User: A helix-borne phenylalanine sits amid the hydrophobic side chains of this site, on an antibiotic biosynthesis monooxygenase family protein from Gammaproteobacteria. What does an antibody Fv need here?

Target: MCILEMVTFTVKMGVTEEHLQALSQDFEKALKREVPGFIRRSLVKSIANNLWIELIWWDSMKSASLALEVVTKTREFDMYCSALLDGGGNDISYFQAISTV

Starting Fv: VH: DVQLQESGPSLVKPSQTLSLTCSVTGDSVTHGFWSWIRKFPGNRLEYMGYVNPFGGAGYNPSLKSRISITRDTSKNQYYLDLNSVTTEDTATYYCANLHFAYWGQGTLVTVSA VL: DIVLTQSPATLSVTPGNSVSLSCRASQSVDELLHWYQQKSHESPRLLIKFATELESGIPSRFSGSGSGTDFTLSINSVETEDFGMYFCQQNFQFRFTFGGGTKLEIK

Predicted starting complex, target first:
């Protein structure tokens, strides 16, 4: 039922973990405000390298797809994306949640 | 109002790289997925690839060894590079954002010696 | 990758009659299936989004149905302006593909 969106990215030089966390939290506020079907999110960092992951749970693939019509136009999204390293292998993947604990 | 305009050469020789630019006005290239799509003689459409909101790219597997899609947010443009072209790459090339139904007018590129 | 098979390849119709165009996906795309019209010398025009939702500005004689793998575009009382190419397009998991198209032509 639930869909997990996984966005992998790297950040620009000088972006601190604290700053990125603040941008990510503001982005969550925009998701809650603007996007029906948003459930929750987490920001994680790879233990092995300098790769970051936004994990976003949606109630459906339709909700995930519609989010791009809405959230990309927000100031919070623009601010978050300004901290990300452009073209650095950034990727978006989708998974169906089979079981959760 | 949002406008997409393709630009680049209309004639490319076999084995060369086809390079196209999409200039976007009225919206930002960071808003959603910005795509390249081509229409072959005979009216078949092929999705080529995108640049995503985070600057990453995704490609049609049949083109993955030869294609590069990039962007420049300061110019509000995104680009197609298709390497090692053959006459089978002759097509009308469109830039598009399918989520918002934005399309350029298309540019015919002929690959010929 | 997800293959979209459109049928028939060509559909001849007298204006005023109704038609249905088929799109079948090789695996489920949920409702993330969209329909486009392309007339000669024009860019594609979105008609139906998310299988069933009529795009703003599109005449109500167009409608879409289906989910999963089997989808239909219906045109009630075809008008002369409706002739041209029709494509289905899916973006499930942002793995975009197009169907091969159906040509709608005057009988």
């Amino acid at each position: 039922m639930c869909i997990l969106e996984m966005v992998t990215f790297t950040v620009k030089m000088g972006v601190t973990e604290e700053h990125l966390q603040a941008l990510s939290q503001d982005f969550e506020k925009a998701l809650k405000r603007e996007v029906p079907g948003f459930i929750r999110r987490s920001l994680v960092k790879s233990i092995a390298n300098n790769l970051w992951i936004e994990l976003i749970w949606w109630d459906s693939m339709k909700s995930a797809s519609l989010a791009l019509e809405v959230v990309t136009k927000t100031r919070e999204f623009d601010m978050y994306c300004s901290a990300l390293l452009d073209g650095g292998g950034n990727d978006i993947s989708y998974f169906q949640a089979i079981s959760t604990v | 109002d949002v406008q997409l305009q393709e630009s680049g050469p209309s004639l490319v020789k076999p084995s060369q790289t086809l390079s196209l630019t999409c200039s976007v006005t009225g919206d930002s290239v960071t808003h959603g997925f910005w795509s390249w799509i081509r229409k072959f003689p005979g009216n078949r459409l092929e999705y080529m690839g995108y640049v995503n909101p985070f600057g990453g790219a995704g490609y049609n597997p049949s083109l993955k060894s030869r294609i590069s899609i990039t962007r420049d947010t300061s110019k509000n443009q995104y680009y197609l590079d298709l390497n090692s072209v053959t006459t089978e790459d002759t097509a009308t090339y469109y830039c598009a954002n399918l989520h918002f139904a934005y399309w350029g007018q298309g540019t015919l590129v002929t690959v010929s010696a | 990758d997800i293959v979209l098979t459109q049928s028939p390849a060509t559909l001849s119709v007298t204006p005023g009659n109704s038609v249905s165009l088929s799109c079948r996906a090789s695996q489920s795309v949920d409702e993330l299936l969209h329909w486009y019209q392309q007339k000669s010398h024009e860019s594609p025009r979105l008609l139906i989004k998310f299988a069933t939702e009529l795009e703003s500005g599109i005449p109500s004689r167009f409608s879409g149905s289906g989910s999963g793998t089997d989808f239909t575009l219906s045109i009630n009382s075809v008008e002369t302006e409706d002739f041209g190419m029709y494509f289905c397009q899916q973006n499930f998991q942002f793995r975009f593909t197009f169907g091969g198209g159906t040509k709608l032509e005057i009988k």

Model: The structures and binding effects that follow are computed, so however plausible, they remain unmeasured. Numbering is sequential along each chain. Antibody residues are marked heavy or light; all others are the target's. Each design modifies the template, the best so far.

User: Light F94 in CDR-L3 rests against L68 and Y94. Does light F94R reduce predicted affinity?

Model: Yes, it is predicted to. Arginine hydrogen-bonds to Y94 but leaves L68, and heavy F100 loses E69 and K73. The new bond probably cannot repay the lost packing.

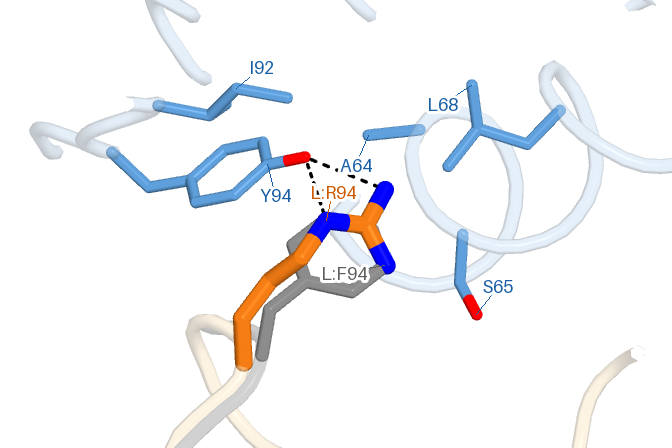
Light F94R near L68 and Y94, with the old side chain gray, the new orange and the target blue. The close-ups each come from a single predicted structure, whose polar contacts are dashed; the text follows the consensus of the predictions, so the two can differ.

User: Heavy N52 (CDR-H2) touches I92, heavy F100 (CDR-H3) E69 and K73, and light F94 L68 and Y94. True or false: heavy N52H, heavy F100Y and light F94L would boost predicted affinity.

Model: True, computed affinity rises, making this the template. Histidine and tyrosine hydrogen-bond to the backbones of N90 and E69 respectively, leucine meets I92 and Y94, and heavy D27 pairs with K73. The added polar contacts may help, though no substitution is isolated.

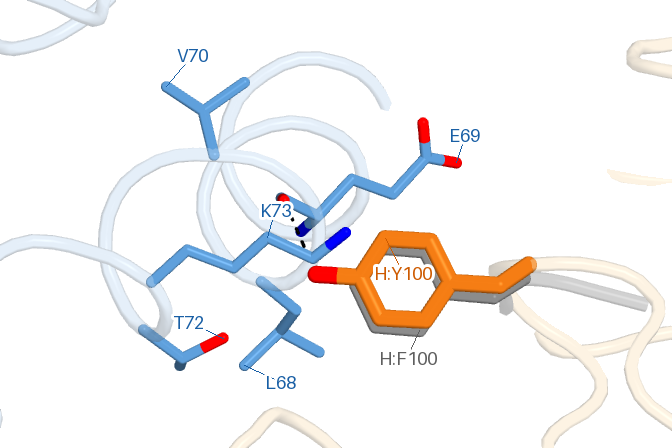
Heavy F100Y near E69 and K73.

User: In CDR-H1, heavy D27 pairs with K73 and heavy F33 covers L68 and I92; heavy Y102 (CDR-H3) grazes K73. Do heavy D27L, F33S and Y102D leave modelled binding unchanged?

Model: No, modelled binding falls. The salt bridge disappears, serine hardly reaches L68, and aspartate finds no partner. Lost charge pairing and hydrophobic cover are likely causes.

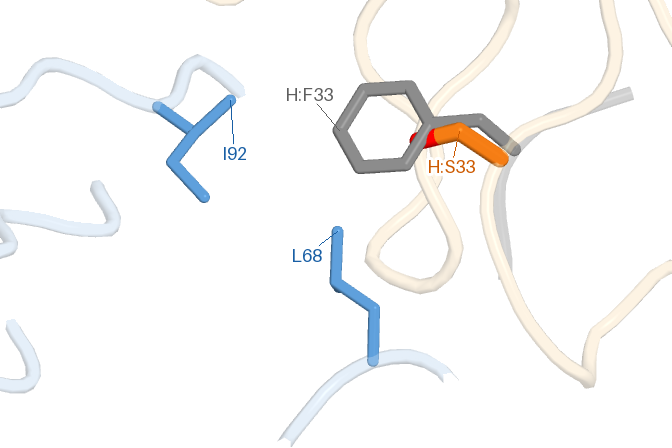
Heavy F33S near L68 and I92.

User: Heavy G55 (CDR-H2) skims D86 and G87, and heavy H99 (CDR-H3) contacts L68 and E69. Light L32 (CDR-L1) touches M61 and K62, light F92 (CDR-L3) just M61. Do heavy G55I and H99R with light L32F and F92L reduce predicted affinity?

Model: Yes, the predicted drop is large. No reliable placement emerges, so contacts cannot explain it.

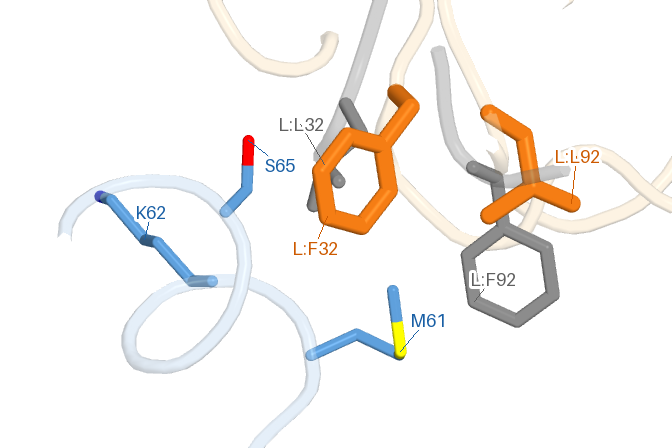
Light L32F and F92L with M61 and K62.

User: Heavy F54 (CDR-H2) nestles among V7, F77, C81 and L84, heavy G55 skims D86 and G87, and heavy Y100 holds E69 and K73. True or false: heavy F54Y, G55D and Y100R would boost computed affinity.

Model: False; computed affinity falls steeply and the antibody shifts. Tyrosine reaches only C81 and G87, aspartate holds nothing, and arginine pairs with E69 but approaches K73. Repulsion there and lost hydrophobic packing may both contribute.

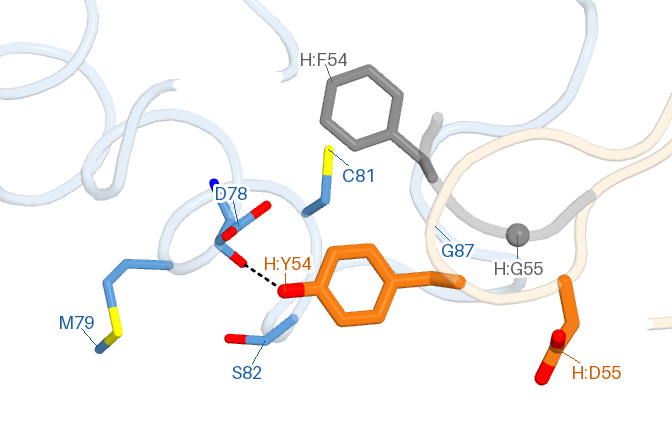
Heavy F54Y and G55D near C81 and G87, with the old binder overlaid on the new pose.

User: Heavy G32 (CDR-H1) bonds to T72 through its backbone, heavy F33 covers L68 and I92, heavy Y100 holds E69 and K73, and light E53 (CDR-L2) pairs with K62. Do heavy G32H, F33Y and Y100T with light E53N leave predicted binding unchanged?

Model: No, predicted binding weakens. Histidine bonds to L68's backbone and tyrosine preserves the hydrophobic cover, but threonine and asparagine disengage. Loosening the grip on both lysines plausibly hurts.

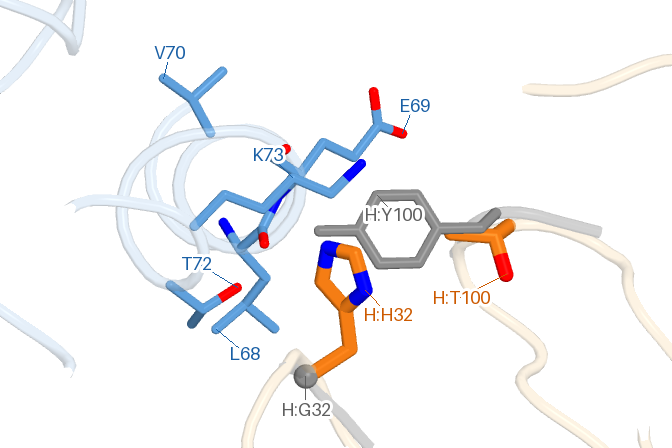
Heavy Y100T and G32H near L68, E69 and T72.

User: In CDR-H1, heavy T30 brushes T72, F77 and D78, while heavy H31 hydrogen-bonds to T72 and D78. Light N91 (CDR-L3) grazes S65. Do heavy T30I, heavy H31Y and light N91Y reduce expected affinity?

Model: Yes, expected affinity drops sharply. The larger side chains might crowd the interface, but the pose is too uncertain to tell.

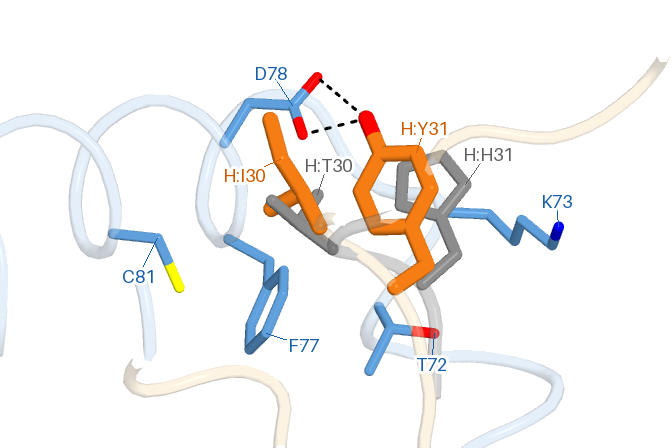
Heavy H31Y and T30I with T72, F77 and D78.

User: Heavy H52 and Y100 bond to the N90 and E69 backbones, light E31 (CDR-L1) touches K62, and light L94 meets I92 and Y94. True or false: heavy H52N and Y100S with light E31D and L94Y would boost modelled affinity.

Model: False; modelled affinity is far lower. Aspartate pairs with K62 and tyrosine contacts L68 and Y94, apparently too little to offset losing both backbone bonds and the K73 salt bridge.

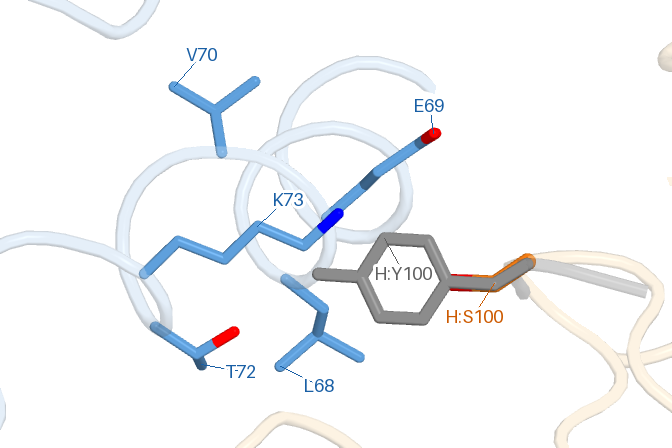
Heavy Y100S near E69 and K73.

User: Heavy D27, Y100 and, faintly, Y102 meet K73, while heavy F33 covers L68 and I92. Do heavy D27L, F33N, Y100I and Y102G leave computed binding unchanged?

Model: No, computed binding declines. Asparagine only brushes L68 and the other three lose contact, suggesting the rings and negative charge were useful.

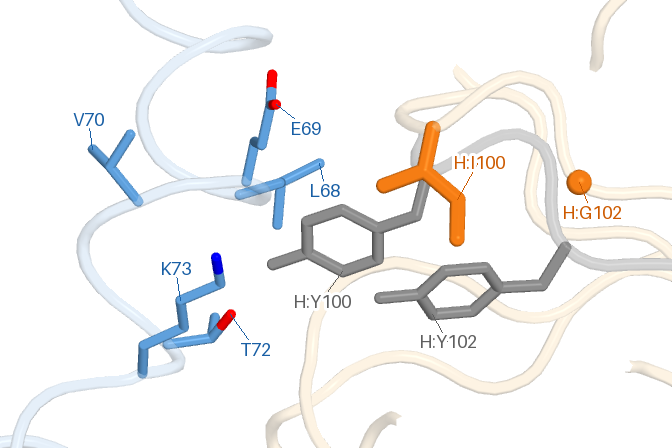
Heavy Y100I and Y102G near E69 and K73.

User: Heavy Y102 only grazes K73. Does heavy Y102I alone reduce predicted affinity?

Model: No, predicted affinity stays about as it is, and the template stands. Isoleucine makes no lasting contact. The K73 salt bridge and E69 backbone bond also vanish, so neither seems indispensable.

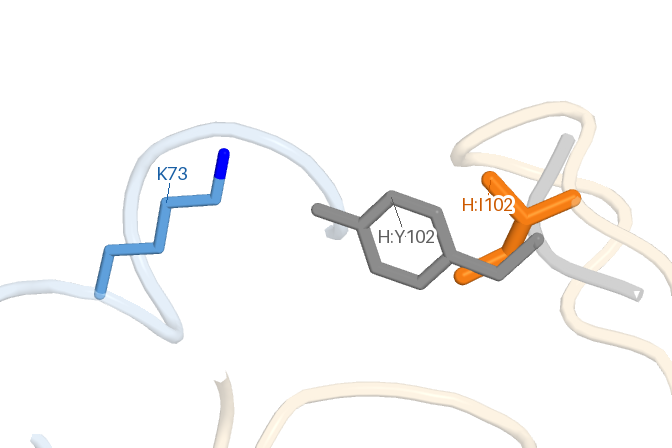
Heavy Y102I with K73.

User: Heavy D27 pairs with K73, heavy H31 bonds to T72 and D78, light F92 touches M61, and light L94 meets I92 and Y94. True or false: heavy D27P and H31Y with light F92L and L94I would boost expected affinity.

Model: False; expected affinity plunges. Tyrosine keeps a bond to D78 but not T72, proline abandons K73, leucine retains M61, and isoleucine loses I92. A disturbed CDR-H1 is one possible cause.

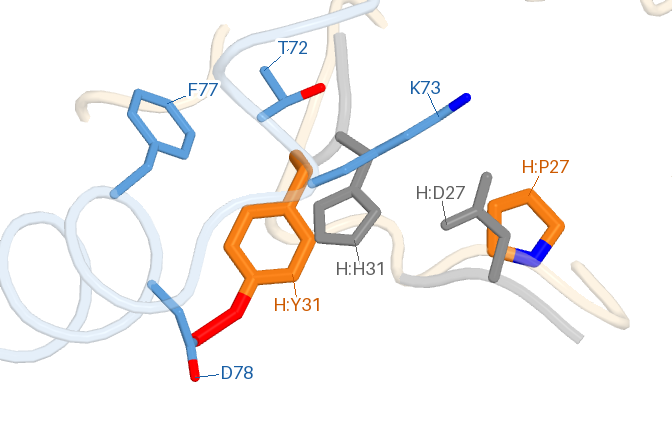
Heavy H31Y and D27P near T72, K73 and D78.

User: Light L94 lies against I92 and Y94. Does light L94R leave predicted binding unchanged?

Model: No, predicted binding strengthens, and this becomes the template. Arginine bonds to the A64 and S65 backbones, lies along S65 and Y94, and pairs with E69. In the starting antibody it engages only Y94, so its value apparently depends on its surroundings.

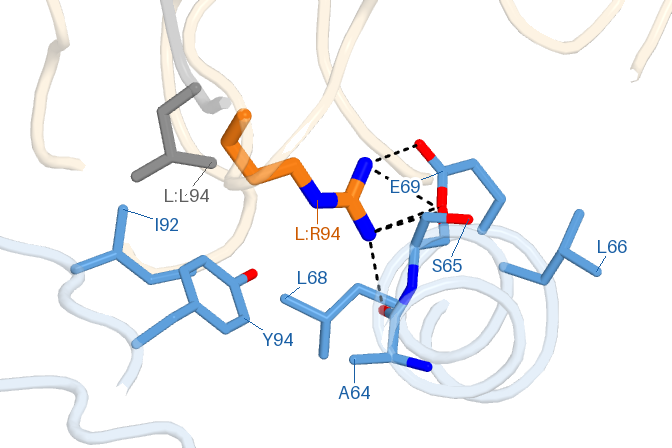
Light L94R near A64, S65, E69 and Y94.

User: Heavy F54 now sits among V7, F9, E54, F77, Y80 and L84. Heavy A57 (CDR-H2) skims N90, and light F50 (CDR-L2) covers K62 and L66. Do heavy F54Y, heavy A57V and light F50I reduce modelled affinity?

Model: Yes, modelled affinity decreases. Each keeps its neighbours and tyrosine bonds to the target's E54, but light L32 and light E53 lose K62. That loss, or burying a hydroxyl, could be responsible.

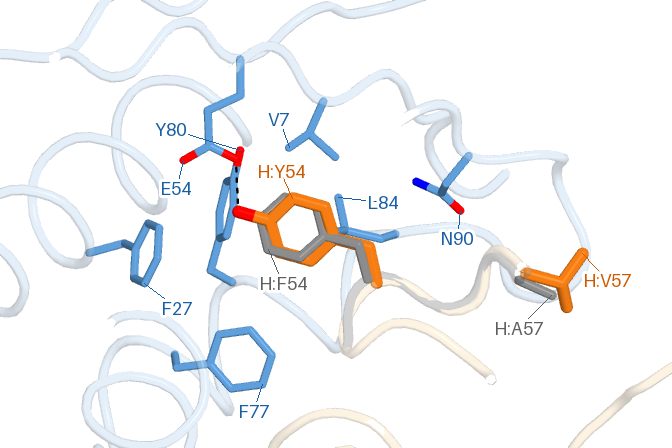
Heavy F54Y and A57V near the target's E54, F77 and N90.

User: Take heavy F54 in that same pocket. True or false: heavy F54W would boost computed affinity.

Model: False; computed affinity stays roughly level, so the template keeps phenylalanine. Tryptophan contacts V7, F27, F77, Y80 and L84, suggesting room for a larger ring but no reward.

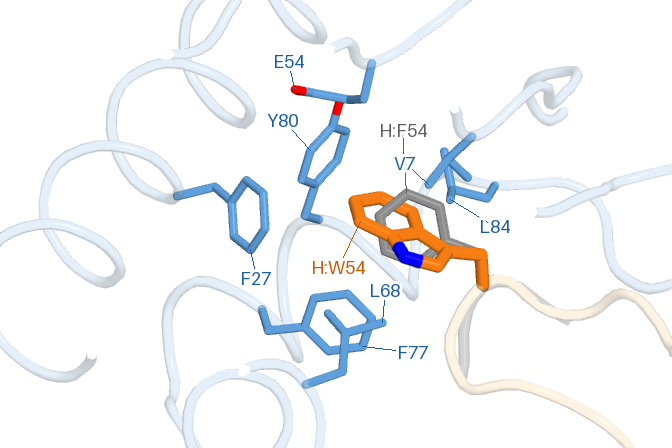
Heavy F54W near V7, F27 and F77.

User: Heavy P53 (CDR-H2) touches L68, T72 and F77, heavy A101 (CDR-H3) has no stable partner, and light N91 grazes S65. Do heavy P53Y, heavy A101D and light N91S leave expected binding unchanged?

Model: No, expected binding drops. Tyrosine bonds to E5, while aspartate and serine add no contacts. Heavy G32 and Y100 lose their bonds to T72 and E69, perhaps because the loops rearrange.

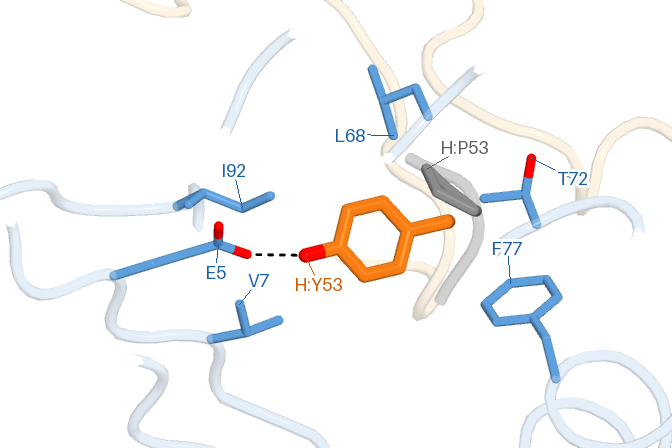
Heavy P53Y near E5, L68 and F77.

User: Heavy Y50 (CDR-H2) scarcely reaches I92. Does heavy Y50L reduce predicted affinity?

Model: No, the prediction is about the same, and tyrosine stays. Leucine sits clear of the target, but there was probably little to lose.

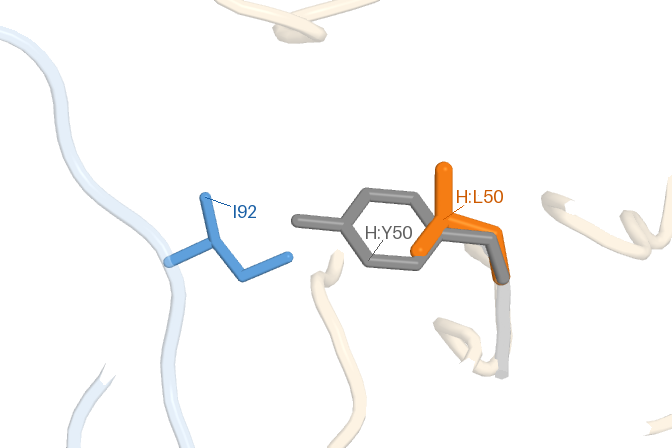
Heavy Y50L with I92.

User: Light R94 engages A64, S65, E69 and Y94. True or false: light R94M would boost modelled affinity.

Model: False; modelled affinity holds about level, and arginine stays. Methionine lies against S65, L68 and Y94, while heavy Y50 gains a bond to D91. A long, flexible side chain reaching S65 may matter more than charge.

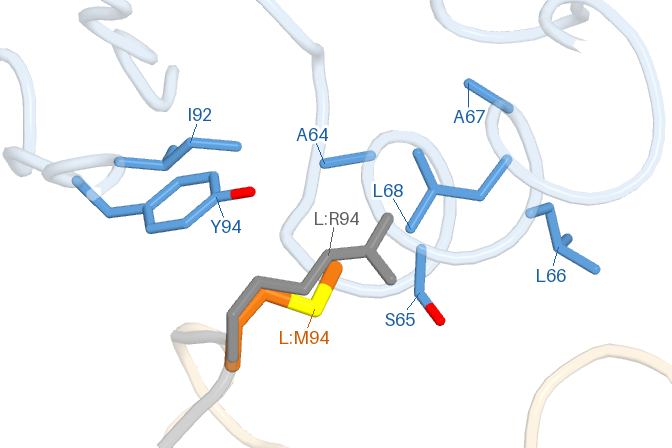
Light R94M near S65, L68 and Y94.

User: Heavy G56 (CDR-H2) skims N90, light E31 touches K62, light N91 grazes S65, and light F92 meets M61. Do heavy G56N and light E31D, N91S and F92W leave computed binding unchanged?

Model: No, computed binding improves, giving a new template. Asparagine hydrogen-bonds to the T8, G89 and N90 backbones, aspartate pairs with K62, serine disengages, and tryptophan keeps M61. The new polar contacts plausibly help, though credit cannot be divided.

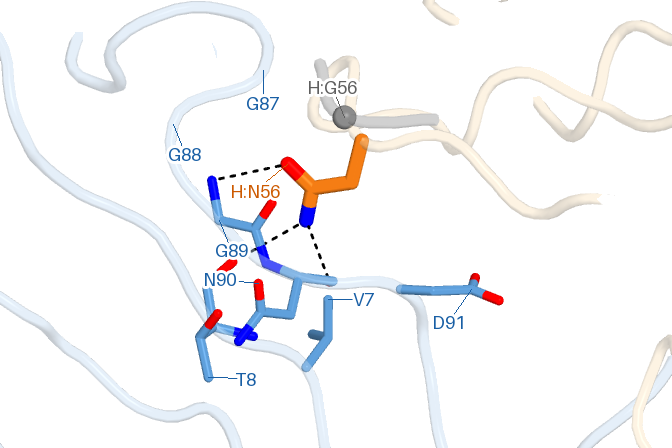
Heavy G56N near T8, G89 and N90.

User: Which design is best overall?

Model: That last one, predicted to bind far better than the start, with a confidently modelled interface. It carries heavy N52H, G56N and F100Y, and light E31D, N91S, F92W and F94R.

Final Fv: VH: DVQLQESGPSLVKPSQTLSLTCSVTGDSVTHGFWSWIRKFPGNRLEYMGYVHPFGNAGYNPSLKSRISITRDTSKNQYYLDLNSVTTEDTATYYCANLHYAYWGQGTLVTVSA VL: DIVLTQSPATLSVTPGNSVSLSCRASQSVDDLLHWYQQKSHESPRLLIKFATELESGIPSRFSGSGSGTDFTLSINSVETEDFGMYFCQQSWQRRFTFGGGTKLEIK

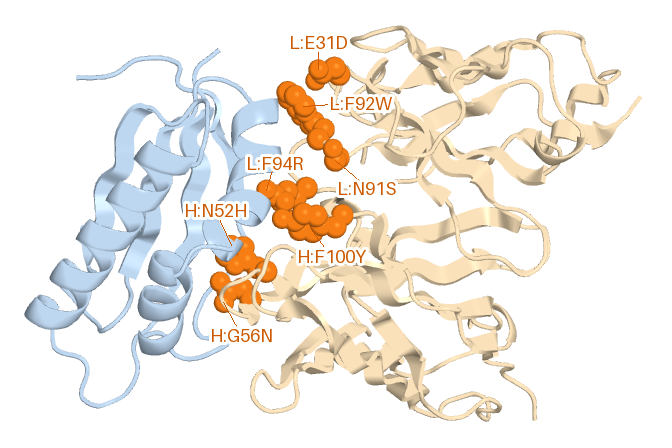
The final complex, target pale blue and binder pale orange, with side chains that differ from the start as orange spheres.

User: So what does this target want?

Model: The predictions favor a hydrophobic centre: phenylalanine or tryptophan at heavy 54 against V7, F77 and L84, with heavy F33, H52 and P53 around L68. Around it they favor hydrogen bonds to the target's backbone from heavy H31, N56 and Y100, and acidic side chains at light 31 and 53 facing K62. Light 94 suits arginine or methionine, provided it reaches S65.

Heavy 50 and 102 each tolerate an aliphatic replacement. The predictions disfavor designs that strip the rings from heavy 33 or 100, or put tyrosine at heavy 31, 53 or 54, though all those warnings come from combined substitutions.